The target is cytidylate kinase from Lachnospiraceae.

Target sequence: MEYKVITISRNYGSHGHELAQKLSERLGIPYYDRDFVRKTAAESGFSQELIDEDGEKIKIGTKLIEMLSPASLNSSHDEIFKAQSRVVLELSESPCIIVGRCSNYILREAGIPSFDIYLTADRSWRIDNALNHKVKKEQVTEQYITKKDNERSDYYKLYTGRPMGMASDYTVCLDVGKIGMDRCVDIICNLLK

Starting nanobody, numbered sequentially along the chain: QVQLVESVGGLVQPGDSLRLSCAASGPGVGLWVMAWFRQVPGKEREFVSHINFLGIEYYADSVEGRFTISRDSAKRTVYLQMNTLAPEDTAAYYCAAARPGSGRPRREEDYDSWGQGTLVTVSS

All structures and binding effects here are computed rather than measured, and may be mistaken.

The first variant carries two CDR2 edits, L to F at position 54 and I to V at position 56. Predicted affinity worsens sharply against the starting design, which stays the template. In the template, L54 rests against the target's E109 and A110, and I56 against A110. The variant has no reliable pose, so the bulkier ring and the shorter side chain cannot be judged separately.

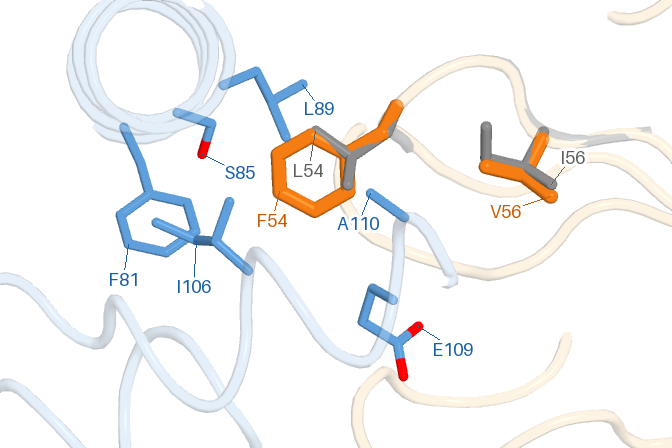
L to F at position 54 and I to V at position 56, overlaid on the earlier pose near the target's E109 and A110, with old side chains gray, new ones orange and target residues blue. Only one of the repeated predictions is pictured each time, with dashes for its possible hydrogen bonds; some don't hold up in repeat predictions, and the text doesn't count them.

Carrying P to L at position 100, in CDR3, the nanobody is predicted to bind far more weakly than the template. P100 lies against the target's T160, and with leucine the complex cannot be placed with confidence. Proline restricts the backbone, so it may hold the neighboring G101 in position for its backbone hydrogen bond to T160.

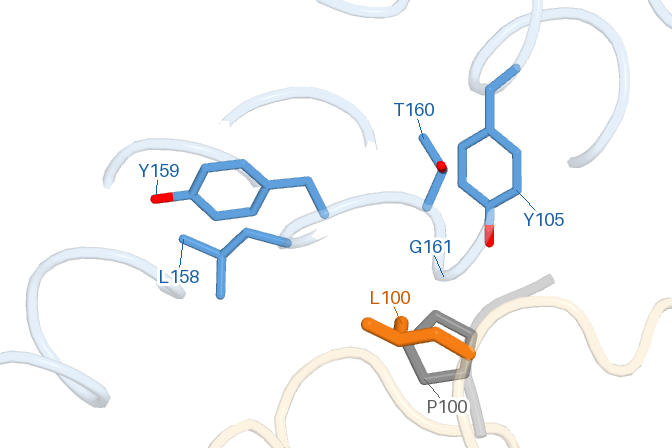
P to L at position 100, with the target's Y105 and L158 to G161.

The variant with G to N at position 28 and G to F at position 30, both in CDR1, is expected to show much weaker binding. In the template, G28 grazes the target's N74 and D78, while the backbone of G30 hydrogen-bonds to D78 and K82. No dependable pose emerges, and the loss cannot be assigned to either edit.

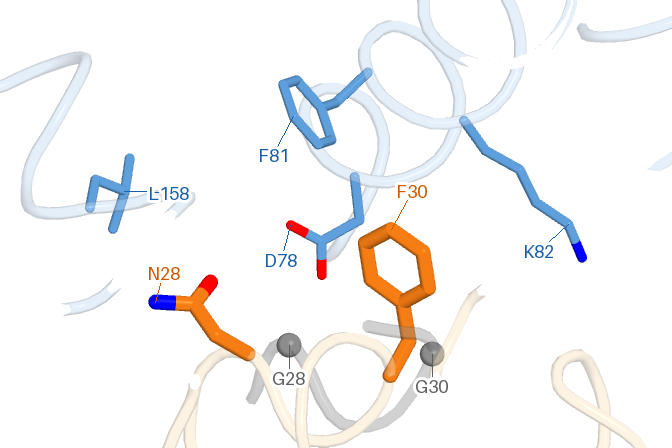
G to N at position 28 and G to F at position 30, near the target's D78, F81 and K82.

Swapping L to W at position 31 leaves a far weaker binder in the prediction. This CDR1 leucine nestles among the target's D78, F81, K82 and Y159. Tryptophan gives no credible pose, which suggests that a large, rigid ring fits poorly into the space leucine fills.

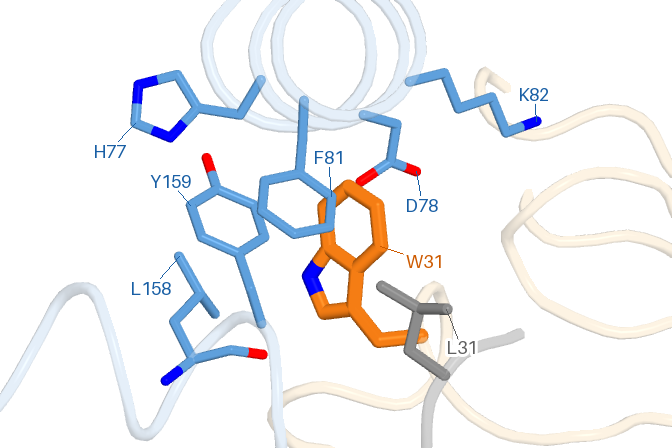
L to W at position 31, among the target's D78, F81, K82 and Y159.

For L to Y at position 31 with N to H at position 52, the model expects binding to fall steeply. The pair alters both the leucine's packing and a hydrogen bond from N52, in CDR2, to the backbone of the target's E109. The pose is uncertain. Another ring at position 31 could be the cause, but the histidine may contribute too.

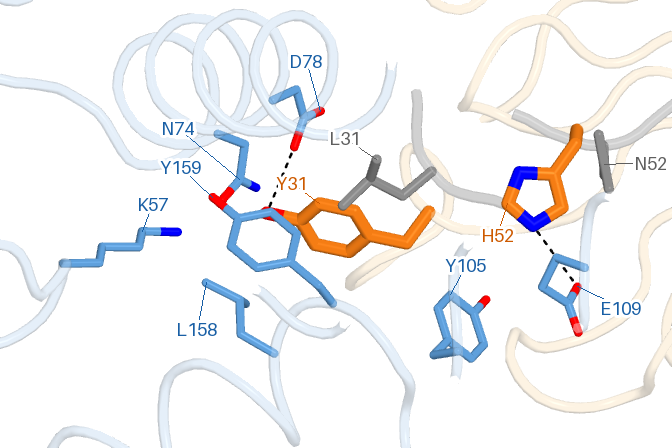
L to Y at position 31 and N to H at position 52, with target residues including D78, E109 and Y159.

Next is S to R at position 102, in CDR3. Predicted affinity improves, and this variant becomes the template. Neither serine nor arginine makes a lasting contact with the target, so the contacts do not explain the gain.

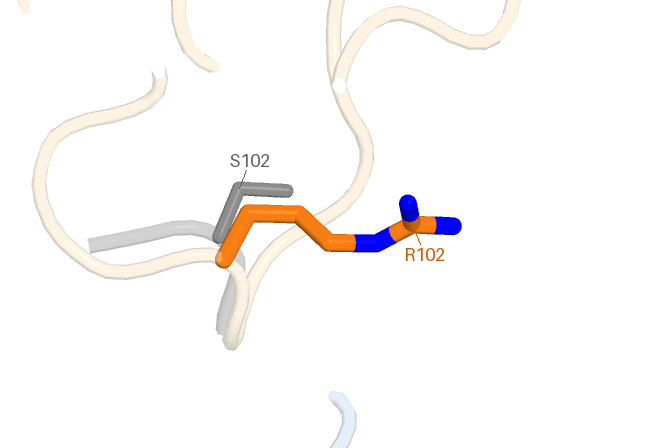
S to R at position 102, with no target residue near enough to draw.

With G to Q at position 30, the nanobody is predicted to bind more weakly than the template. G30 only brushes the target's D78 and K82 in this template. Glutamine extends that light contact to S75 and E79 without forming a firm interaction, so it plausibly adds a flexible polar side chain for little return.

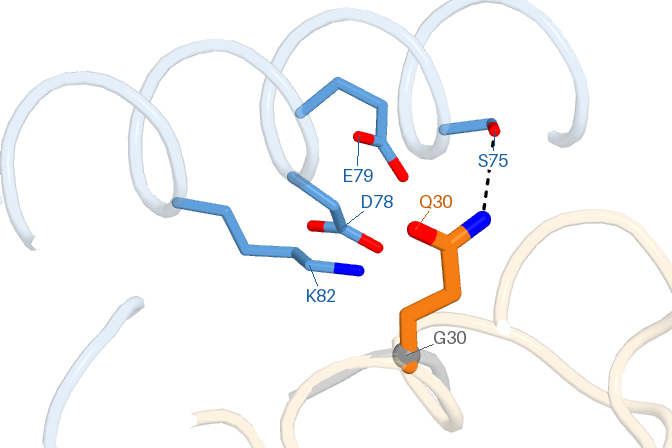
G to Q at position 30, beside the target's S75, D78, E79 and K82.

The variant with G to R at position 28 and F to W at position 53 is expected to bind more strongly, and both edits enter the template. Where glycine hardly reached the target's D78, R28 forms a salt bridge with it, and also lies against L158 and hydrogen-bonds to its backbone. Arginine suits this site, offering a positive charge for the acid and a long stem for the leucine.

In CDR2, W53 keeps the phenylalanine's packing on the target's F81, Y105 and E109, adds S85 and I106, and hydrogen-bonds to E109. The binder's L31 meanwhile loses its packing on F81. This variant alone cannot show which edit supplies the gain.

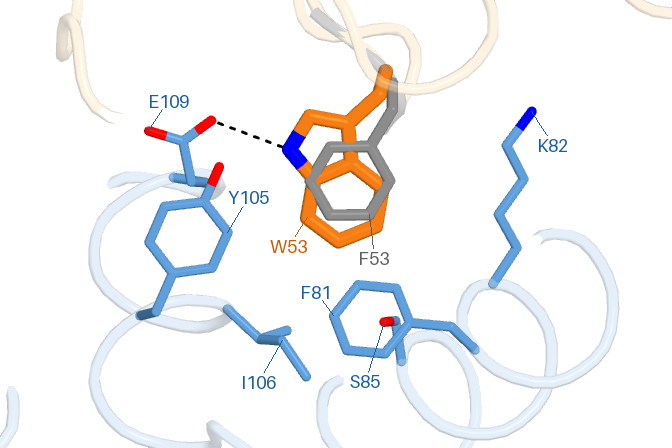
F to W at position 53, with the target's F81, K82, S85, Y105, I106 and E109.

Swapping L to T at position 31 leaves the nanobody a weaker binder in the model. Leucine sits against the target's D78, K82 and Y159, whereas the shorter, more polar threonine keeps no steady contact. Together with the tryptophan result, this suggests a site that needs a hydrophobic side chain of about leucine's size.

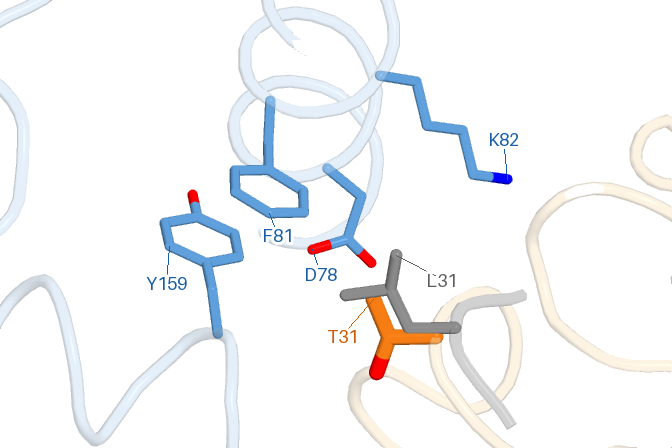
L to T at position 31, near the target's D78, F81, K82 and Y159.

For R to V at position 28 with P to S at position 100, the model expects a large fall in binding. Valine cannot reproduce the arginine's salt bridge to the target's D78. P100 only skims Y105 and Y159 to G161 here, though its rigidity may still matter. The variant lacks a trustworthy pose, and either edit could be responsible.

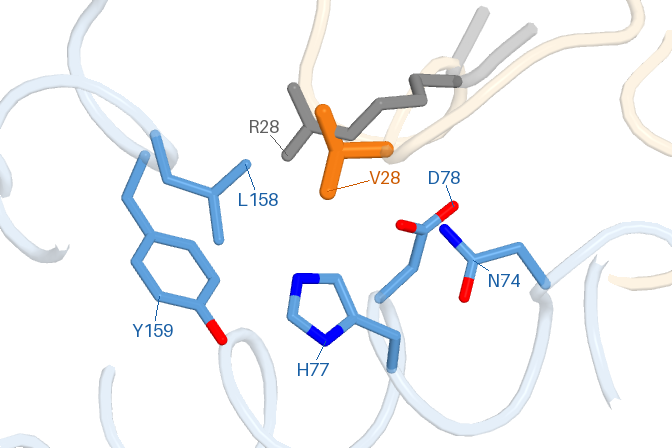
R to V at position 28, near the target's D78, L158 and Y159.

The next pair is L to I at position 31 and N to S at position 52. Predicted affinity worsens greatly, and the pose is unresolved. Isoleucine branches closer to the backbone than leucine, which could upset packing on the target's D78, K82 and Y159. Serine may be too short for the asparagine's bond to the E109 backbone. The two effects cannot be separated.

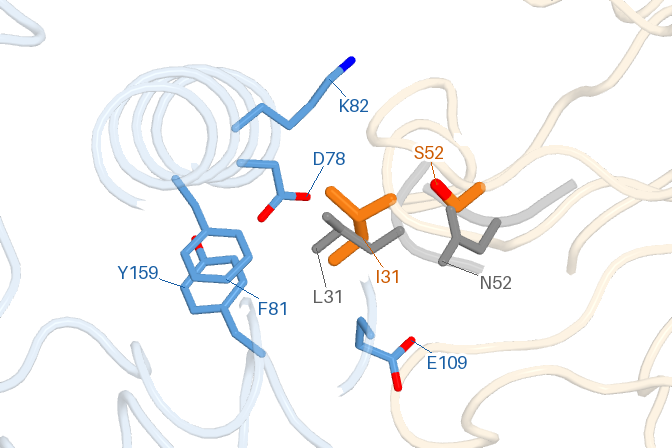
L to I at position 31 and N to S at position 52, with target residues including D78, E109 and Y159.

Carrying N to L at position 52 and P to I at position 100, the nanobody is predicted to be a far weaker binder. Leucine has no polar group to bond with the target's E109 backbone, and isoleucine gives up the proline's constraint. No convincing pose results. Since replacing the proline alone is already costly, this says little about position 52.

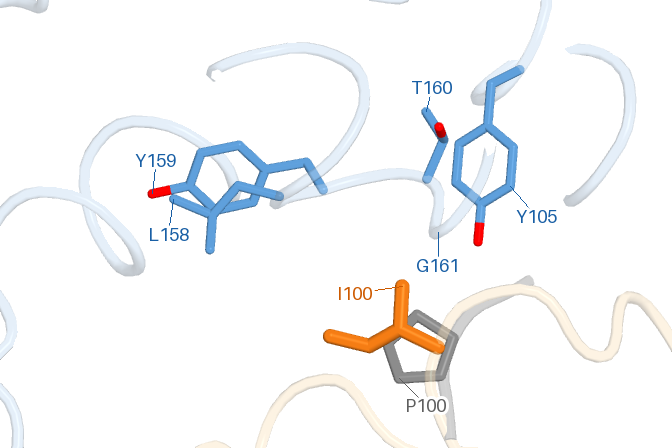
P to I at position 100, with the target's Y105 and L158 to G161.

The variant with R to V at position 28 and I to F at position 56 is expected to show much weaker binding. It removes the charge facing the target's D78 and puts a ring where isoleucine meets A110, and it has no reliable pose. Both variants with V28 fare badly, which fits an important salt bridge, but each carries a second edit.

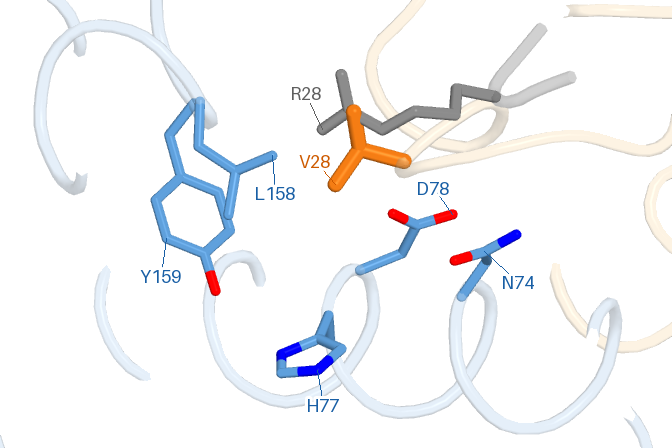
R to V at position 28, with the target's N74, H77, D78, L158 and Y159.

Swapping back from W to F at position 53 leaves an about equally good binder in the prediction, and the template keeps tryptophan. Phenylalanine still lies against the target's F81, Y105 and E109, but gives up S85, I106 and the hydrogen bond. Those extras appear to add little, so R28 probably supplies most of the earlier pair's gain.

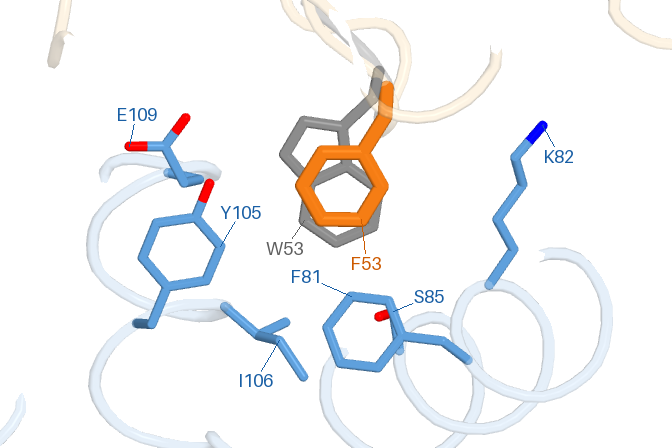
W to F at position 53, with target residues including F81, Y105 and E109.

For G to W at position 101, in CDR3, the model expects binding to fall. Glycine makes a backbone-to-backbone hydrogen bond with the target's T160. Tryptophan replaces this with packing on T160 and G161, and the binder's W53 loses contact with I106. The close backbone approach seems to be worth more than the added bulk.

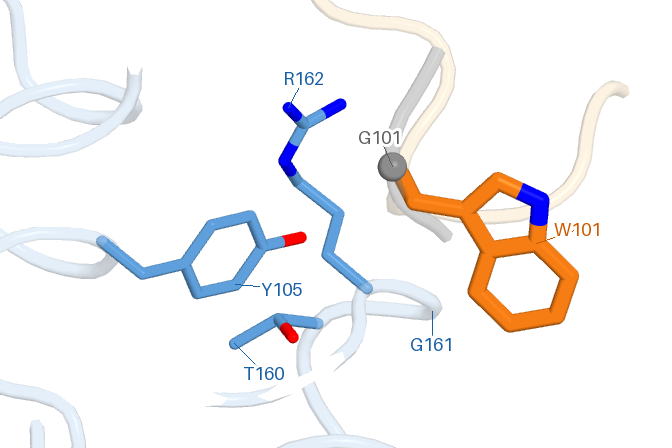
G to W at position 101, beside the target's Y105, T160, G161 and R162.

Next is G to W at position 30. Predicted affinity improves, and the edit joins the template. Glycine scarcely meets the target's K82, whereas tryptophan lies against D78, F81 and K82 and hydrogen-bonds to D78. Its broad ring and NH group plausibly suit this mixed patch, where glutamine finds no firm hold. The earlier loss with F30 includes N28, so it does not rule out a ring here.

Elsewhere in the binder, R28 gains packing on the target's D78 but loses its bond to the L158 backbone. L31 loses packing on K82, and G101 adds a backbone hydrogen bond to R162.

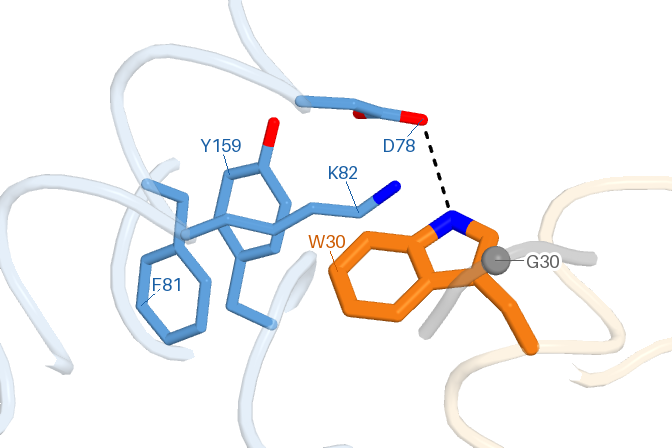
G to W at position 30, with the target's D78, F81, K82 and Y159.

This last variant is the best overall, with a confidently modelled interface and far stronger predicted binding than the start. It carries G to R at position 28, G to W at position 30, F to W at position 53 and S to R at position 102.

Final sequence: QVQLVESVGGLVQPGDSLRLSCAASGPRVWLWVMAWFRQVPGKEREFVSHINWLGIEYYADSVEGRFTISRDSAKRTVYLQMNTLAPEDTAAYYCAAARPGRGRPRREEDYDSWGQGTLVTVSS

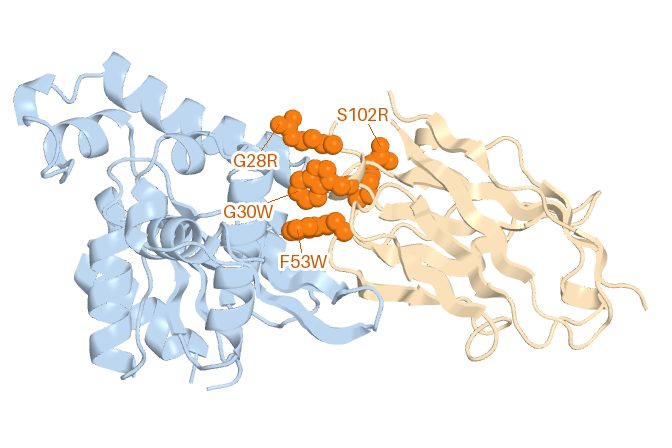
The final complex, with the target pale blue, the binder pale orange and the side chains that differ from the start as orange spheres.

The predictions favor a CDR1 that grips the target's helical patch around D78. That means arginine at position 28 for the salt bridge, tryptophan at position 30 across D78, F81 and K82, and leucine at position 31 against Y159. In CDR2, either phenylalanine or tryptophan serves at position 53, over the target's F81, Y105 and E109. The binder's N52, L54 and I56 hold the edge at E109 and A110 and are sensible to keep, though they are only tested in pairs. In CDR3, the predictions favor proline at position 100 and glycine at position 101 beside the target's T160, plus arginine at position 102 for reasons that remain unclear.

They argue against glutamine at position 30, a much larger or a smaller polar residue at position 31, replacing the proline at position 100, and bulk at position 101. Valine at position 28 is also suspect, on evidence from paired edits alone.